Interviewer: The starting design is a 69-residue minibinder: QSSSSSASLSADLAQLRRQHETYQDALIELLSSPDMSEEAARERLRAIRQYRRMMRRIIRRFLRRHESQ

Its target is an archaeal DUF1284 domain-containing protein: MKAKLRGHHLICLNFFRGEGYSEEFIKNIYSVVAKEEVEIVEGPDEVCARCPYLKDNKCSSGEYTDEKILFQDKEALRLLCFKPGRVVDWELISARLPQLLEKWKVQFCMDCGYRKVCFGQM

Computed backbone of the complex, before any changes:
């Protein structure tokens, strides 16, 4: 079974600690990360489908616009060297994260509402 | 009460989160490691694979309990 995930979820879900918008959202994230493989997609994905901020097929939270999230997706794929449509497994993602994680944290995590949740104390 | 009667979603999520947090700290340390040698990187990936396999088993058990609403 494969999860369909947008670019920034390929990075951020590695740091999911069981917190989120609702219990159903959290259950969905666990369902997603329990799958062995990921198909890389553009735009809203399986995580977005349970997000309270998905409206008119655009995902935005109070701090992020759809445009900013799409930019995060592009940068995640660039750093990971993946393209939409590719199927990868979490092991391949894990192999590439150590080389890109500091850049990702500096560019996107410093202002992220989940920063403390993902990484604990910084 | 020991049978697979539905525990509440909230109680099972709290337990899953506690189990998850134990593994997650180890995973984050592995992913943040600056290992440069090929052998160290290979051992890191082996450890990550084991962690993910264990977490996947725990998560799938939880999901089965809550699959049928």
């Amino acid at each position: 079974m494969k999860a369909k995930l947008r670019g920034h979820h390929l990075i951020c879900l590695n740091f999911f600690r069981g917190e989120g918008y609702s219990e159903e959202f959290i259950k969905n994230i666990y369902s997603v990360v329990a799958k062995e493989e990921v198909e890389i997609v553009e735009g809203p994905d399986e995580v977005c489908a349970r997000c309270p901020y998905l409206k008119d097929n655009k995902c935005s939270s109070g701090e992020y616009t759809d445009e900013k999230i799409l930019f995060q997706d592009k940068e995640a794929l660039r750093l990971l060297c993946f393209k939409p449509g590719r199927v990868v497994d979490w092991e391949l993602i894990s192999a590439r994260l150590p080389q890109l994680l500091e850049k990702w944290k500096v560019q996107f995590c410093m202002d992220c509402g989940y920063r403390k949740v993902c990484f604990g104390q910084m | 009460q020991s049978s697979s009667s539905s525990a509440s979603l909230s109680a099972d999520l709290a337990q899953l989160r506690r189990q998850h947090e134990t593994y997650q700290d180890a995973l984050i340390e592995l992913l943040s490691s600056p290992d440069m040698s090929e052998e160290a990187a290979r051992e890191r990936l082996r450890a990550i694979r084991q962690y993910r396999r264990m977490m996947r088993r725990i998560i799938r058990r939880f999901l089965r309990r809550h699959e049928s609403q």

How do they fit together?

Designer: The binder lays two helices against the target. The first runs from target Glu23 and Tyr30, past the loop carrying Arg17, to Phe15 and Leu97. The second returns across target Pro98, Ser94, Glu91 and Ala34. Every structure and binding effect here is computed rather than measured.

Interviewer: What do L31K and R49P do to the interaction?

Designer: They are predicted to loosen it greatly. In the first helix, binder Leu31 rests against target Phe15, Ser94 and Leu97, whereas lysine only grazes Glu102. In the second, binder Arg49 loses its salt bridge to target Glu91. A charge at a greasy patch and a proline within a helix are both plausible causes.

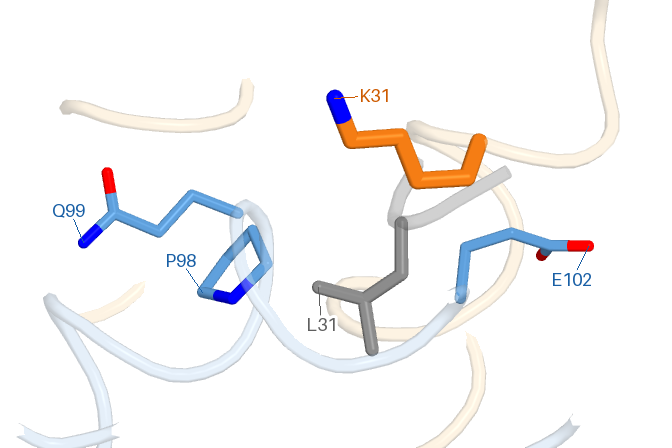
L31K near target Pro98, Gln99 and Glu102, with the old binder overlaid on the new pose, the old side chain gray, the new orange and target residues blue. In every panel, a dashed line is a polar contact in that particular model; only those that persist from model to model count as bonds in the text.

Interviewer: Would a mutant with L9A, D25E and R44Y bind less well than the parent sequence?

Designer: Yes, far less well, by prediction. Binder Tyr44, in the second helix, adds a hydrogen bond to the backbone of target Ser94. However, the first helix loses Asp25's salt bridge to target Arg17 and Leu9's faint contact with target Glu23 and Lys27. Those losses may outweigh the gain.

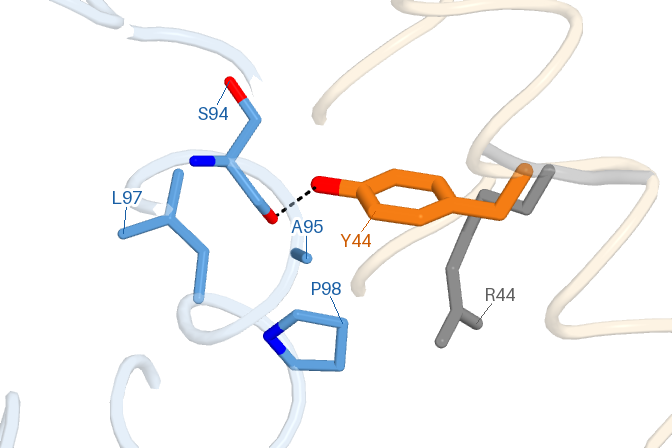
R44Y beside target Ser94, Ala95, Leu97 and Pro98.

Interviewer: What do L13V and L31V do to affinity?

Designer: They sharply reduce predicted affinity. These first-helix leucines cover separate patches, Leu13 at target Glu23 and Tyr30, and Leu31 around target Phe15. The mutant cannot be placed reliably, so its contacts are unknown. Valine's shorter reach and weaker preference for helices could both matter.

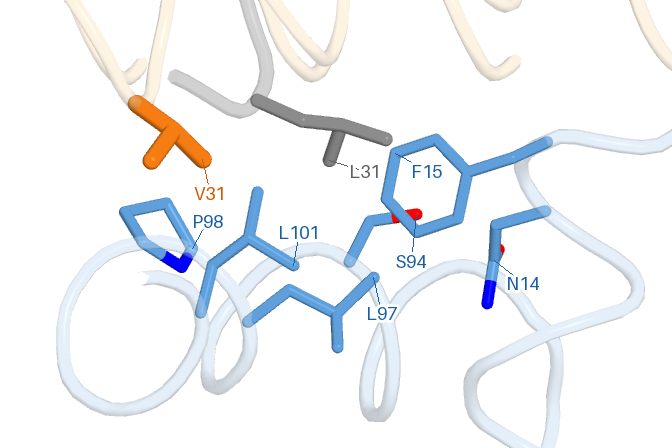
L31V overlaid on the earlier design's pose, near target Phe15, Ser94 and Leu97.

Interviewer: Is binding lower or higher after H20F and S68N?

Designer: Higher in the prediction, and both enter the parent sequence. In the first helix, Phe20 gives up histidine's hydrogen bonds to target Tyr30 and the Phe16 backbone, but still lies against Tyr30. A nonpolar ring may suit that aromatic surface. Binder loop position 68 makes no lasting contact either way, though neither substitution appears alone.

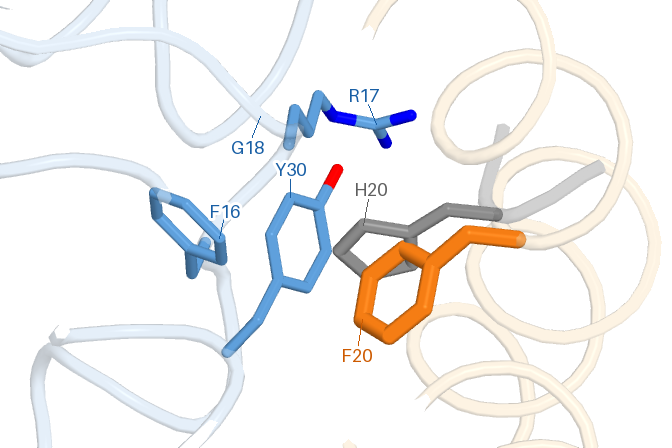
H20F among target Phe16, Arg17, Gly18 and Tyr30.

Interviewer: What happens when the binder carries L13R and L16I?

Designer: Binding is expected to deteriorate badly. Binder Arg13 forms a salt bridge with target Glu23 but abandons leucine's packing against Tyr30, which binder Ile16, a turn along, still touches. An exposed charge pair may be poor compensation for uncovering part of that ring.

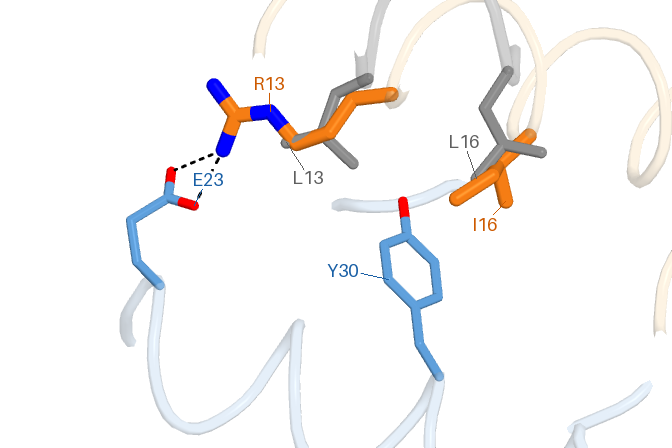
L13R and L16I by target Glu23 and Tyr30, with the old binder overlaid on the new pose.

Interviewer: Tell me what L16E and R60L do to the interaction.

Designer: They loosen the modelled interaction considerably. Binder Glu16 leaves target Tyr30, and binder Leu13 loses that contact too, suggesting that charge disrupts this cluster. In the second helix, Leu60 cannot reproduce arginine's hydrogen bond to the backbone of target Ala34, although binder Arg56 picks one up.

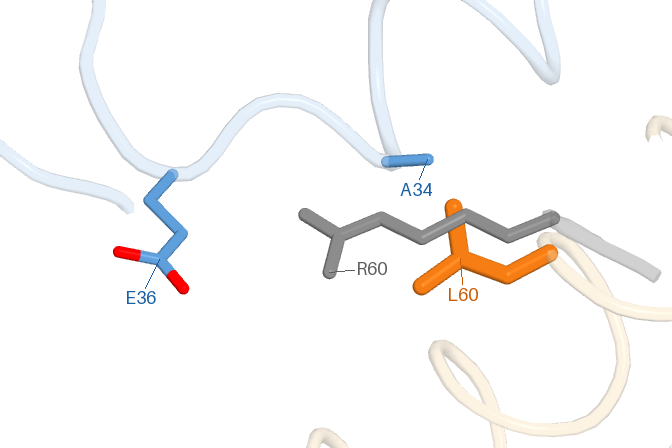
R60L beside target Ala34 and Glu36.

Interviewer: Would the mutant with R52H and R60W bind less well?

Designer: Yes, it is predicted to. In the second helix, Arg52 hydrogen-bonds to target Asn14 and Ser94 and leans on Trp90. Histidine keeps the latter two and meets target Glu91, but misses Asn14. Binder Trp60 retains the backbone bond to target Ala34. Lost reach or positive charge may be responsible.

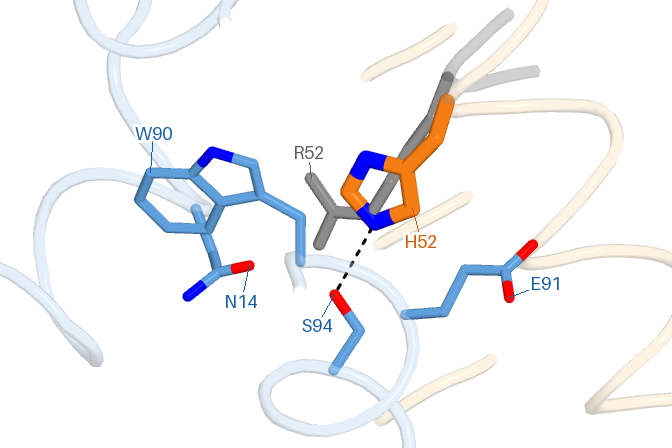
R52H among target Asn14, Trp90, Glu91 and Ser94.

Interviewer: How do R44F and L45A affect affinity?

Designer: They reduce computed affinity. Of these second-helix neighbours, Phe44 sits against target Pro98 as arginine does, while Ala45 loses leucine's contact with target Ala95. The ring finds no new partner, which may leave that loss uncompensated.

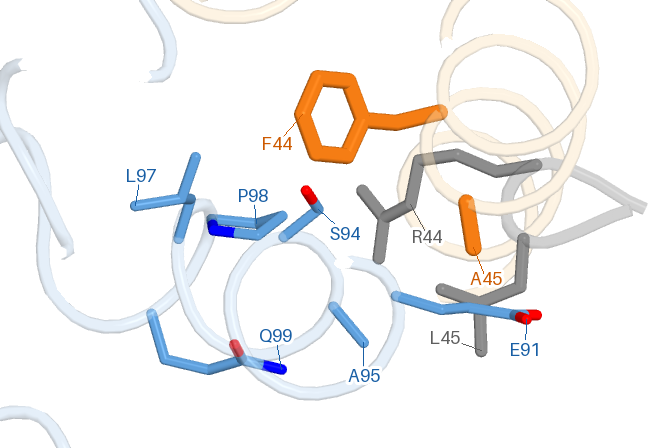
R44F and L45A near target Ser94, Ala95 and Pro98.

Interviewer: Is binding lower or higher with R49N and R52T?

Designer: Lower, the prediction says. Binder Asn49 still touches target Glu91 but cannot form a salt bridge. Binder Thr52 merely brushes target Ser94, losing arginine's hydrogen bonds and its contact with Trp90. Short, neutral side chains seem less suited to this stretch.

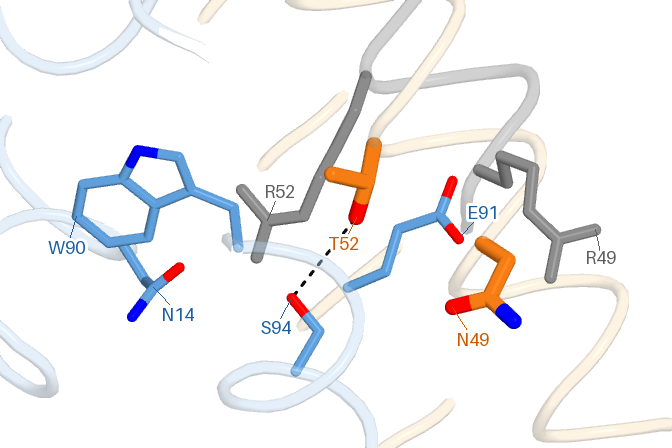
R52T and R49N with target Asn14, Trp90, Glu91 and Ser94.

Interviewer: What happens to binding with S10H and L31F?

Designer: It is expected to stay about level, so neither is kept. Early in the first helix, His10 preserves serine's hydrogen bond to target Glu23. Binder Phe31 meets the same target residues as leucine: Asn14, Phe15, Ser94 and Leu97. That patch apparently accepts a larger hydrophobic group.

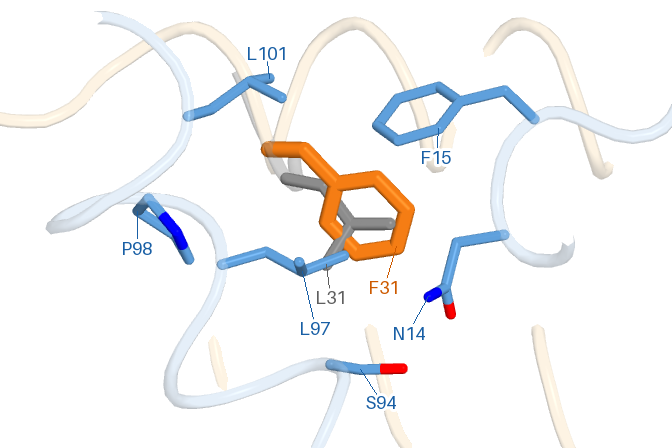
L31F against target Asn14, Phe15, Ser94 and Leu97.

Interviewer: What do E21Y and R56H do to the interaction?

Designer: They are predicted to loosen it. In the first helix, Tyr21 packs against target Arg17 and bonds to its backbone, where glutamate has no stable contact. In the second, His56 gains a backbone bond to target Val33 but loses Glu36. Removing arginine near that acidic residue may cost something, but the contacts give no clear explanation.

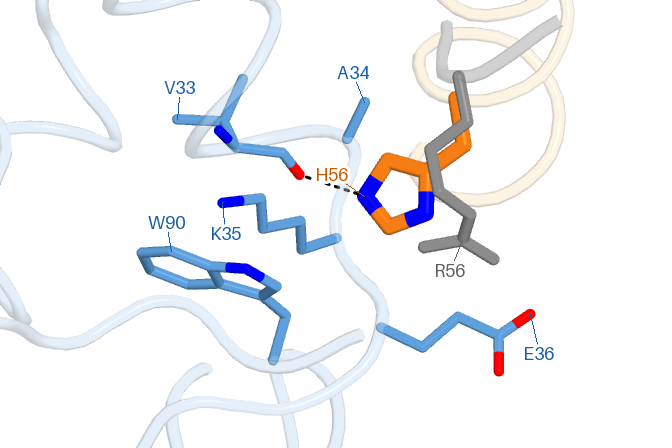
R56H near target Val33, Ala34 and Glu36.

Interviewer: Would E21N with S32Q bind less well than the parent sequence?

Designer: No, it is predicted to bind better, and both carry forward. Binder Asn21 touches target Arg17 and hydrogen-bonds to its backbone. Late in the first helix, Gln32 reaches target Lys105 for a hydrogen bond, whereas serine only skims Leu101. Either could help, although Tyr21 makes similar contacts in a mutant that fares worse.

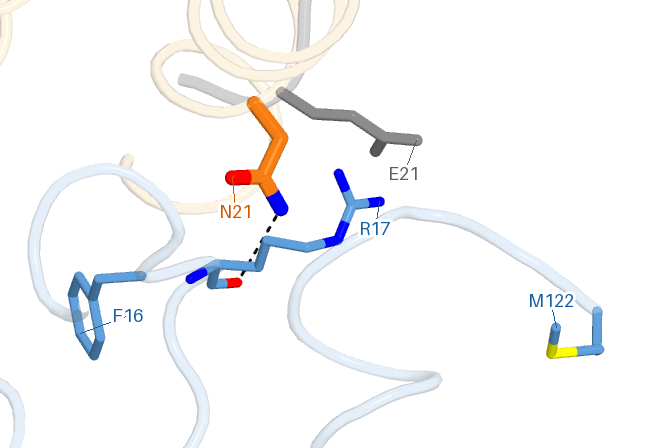
E21N beside target Phe16, Arg17 and Met122.

Interviewer: What do Q24Y, Q32G and L63T do to affinity?

Designer: Predicted affinity falls steeply. Midway along the first helix, Gln24 bonds to the backbone of target Asn14 and Phe16. Tyrosine shifts the Phe16 bond to Phe15 and adds packing. Meanwhile binder Gly32 loses target Lys105, and Thr63, in the second helix, loses target Ser31. Glycine may also weaken its helix, so the blame cannot be assigned.

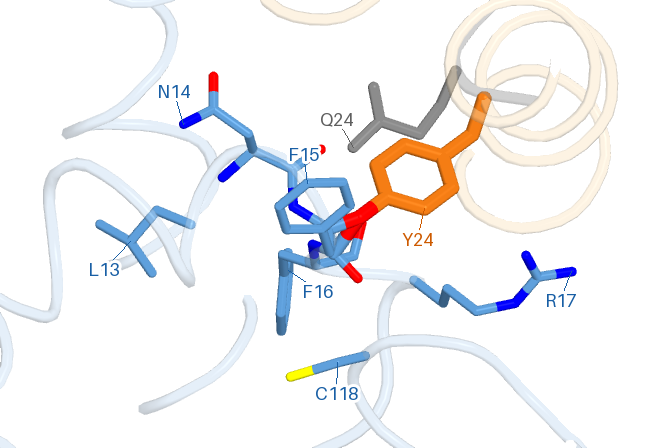
Q24Y among target Asn14, Phe15, Phe16 and Arg17.

Interviewer: Is binding lower or higher after L9F, D25T and P34S?

Designer: Modelled binding is higher, and all three join the parent sequence. Binder Phe9 settles against target Glu23 and Lys27, plausibly on their hydrocarbon stems, where leucine hardly reaches. Binder Thr25 replaces the salt bridge to target Arg17 with a hydrogen bond. Ser34, in the connecting loop, has no stable partner, but nearby Met36 now meets target Pro98 and Gln99, perhaps because the loop is freer.

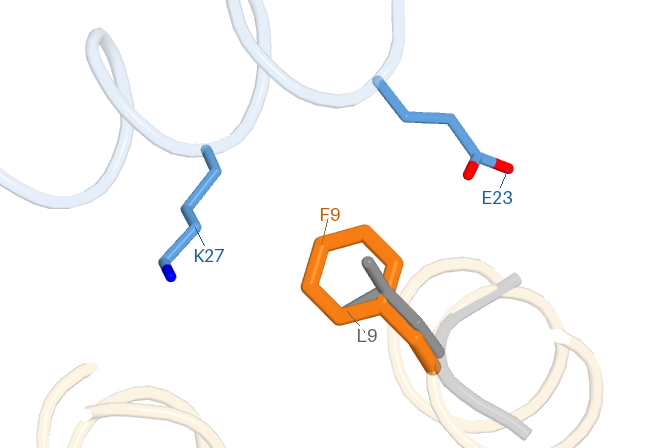
L9F beside target Glu23 and Lys27.

Interviewer: What happens when the binder carries L27I and M36P?

Designer: Predicted binding stays roughly level, and the parent sequence stands. Position 27 in the first helix has no lasting target contact with either side chain. Binder Pro36 gives up target Pro98 and Gln99, so that packing seems dispensable, or is offset as binder Leu45 and Arg49 gain contacts.

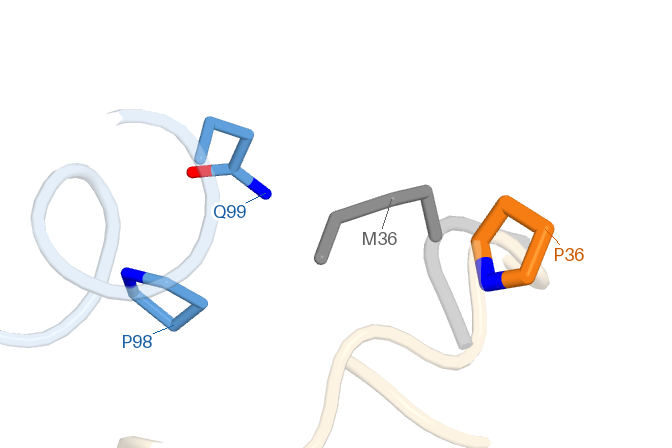
M36P near target Pro98 and Gln99.

Interviewer: Tell me what Q19E and L27I do to the interaction.

Designer: Nothing notable; it holds in the prediction, and neither is kept. Neither first-helix position engages the target steadily before or after, which probably explains the tolerance.

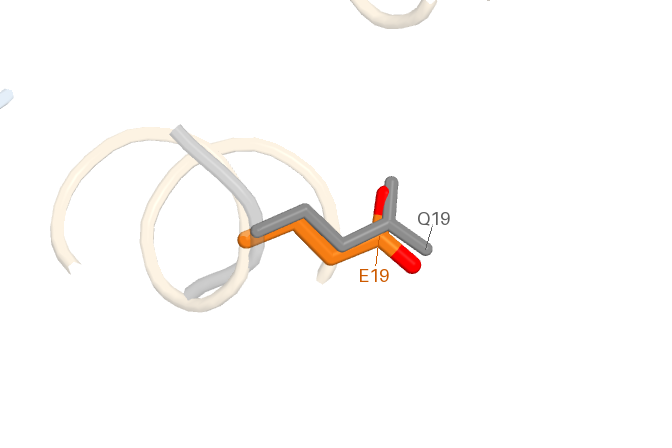
Q19E, with no target residue close enough to be drawn.

Interviewer: Would a mutant with L30N and F62L bind less well?

Designer: Yes, much less well, as modelled. Binder Leu30, in the first helix, loses a glancing contact with target Pro98. Position 62, in the second, trades a faint touch on target Lys27 for one on Tyr30. Such marginal contacts do not explain the drop. These hydrophobic residues may instead support the binder's fold.

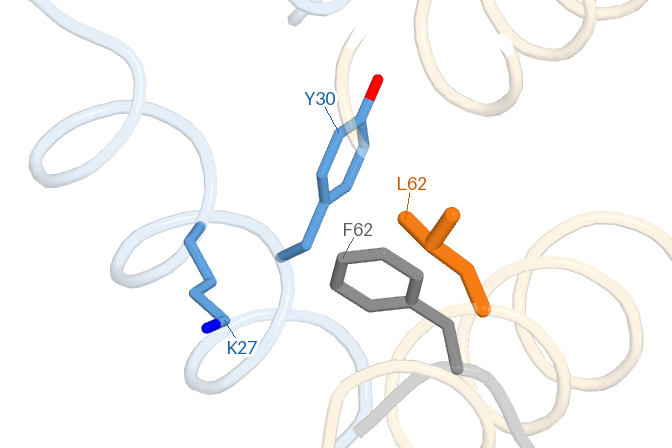
F62L near target Lys27 and Tyr30.

Interviewer: What do E29A and E67P do to affinity?

Designer: They leave computed affinity about where it is, and neither is retained. Position 29 in the first helix stays clear of the target, and Pro67 in the binder's tail just grazes target Lys27. Proline is probably easier to accommodate beyond the helix.

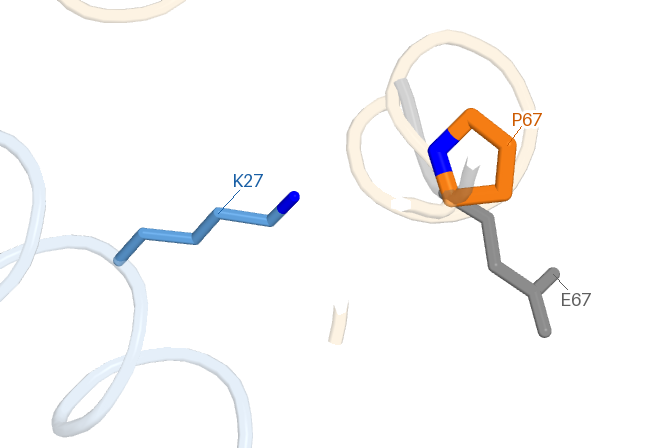
E67P beside target Lys27.

Interviewer: What happens to binding with R17A and M36P?

Designer: It is expected to stay essentially level, leaving the parent sequence unchanged. Binder Arg17, in the first helix, gives up a backbone bond to target Arg17, packing against Gly18 and a salt bridge with Glu19. Alanine only brushes target Tyr30, and binder Pro36 again loses its loop contacts. Those polar interactions may add little because water competes for them.

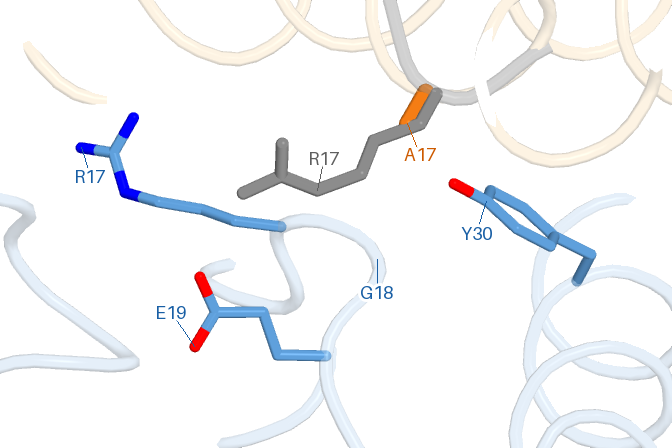
R17A with target Arg17, Gly18, Glu19 and Tyr30.

Interviewer: Which design comes out best overall?

Designer: The one carrying L9F, H20F, E21N, D25T, S32Q, P34S and S68N. Its interface is confidently modelled, and it is predicted to bind far better than the starting design: QSSSSSASFSADLAQLRRQFNTYQTALIELLQSSDMSEEAARERLRAIRQYRRMMRRIIRRFLRRHENQ

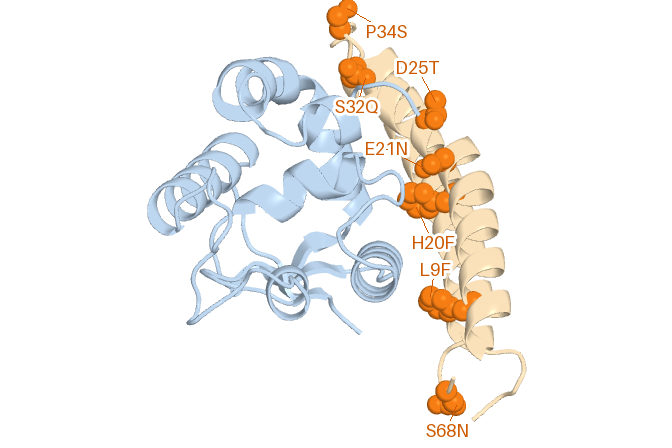
The whole final complex, with the target pale blue, the binder pale orange and side chains that differ from the start as orange spheres.

Interviewer: So what does this target want from a binder?

Designer: The substitutions come in groups, so individual roles are inferred. The predictions favor hydrophobic cover for target Tyr30 from binder Leu13, Leu16 and Phe20, extended by Phe9 toward target Glu23 and Lys27. They also favor leucine or phenylalanine at binder position 31, against target Phe15 and Leu97.

Around those patches, they favor neutral hydrogen-bonding side chains: binder Asn21, Gln24 and Thr25 along the target stretch from Asn14 to Arg17, and binder Gln32 at target Lys105. On the second helix, they favor keeping arginines at 49, 52, 56 and 60, facing target Trp90, Glu91, Ala34 and Glu36.

They argue against charge at binder positions 13, 16 and 31, shortening Leu13 and Leu31 together, and putting proline or glycine inside the helices. They also favor retaining binder Leu30 and Phe62, even though these scarcely meet the target.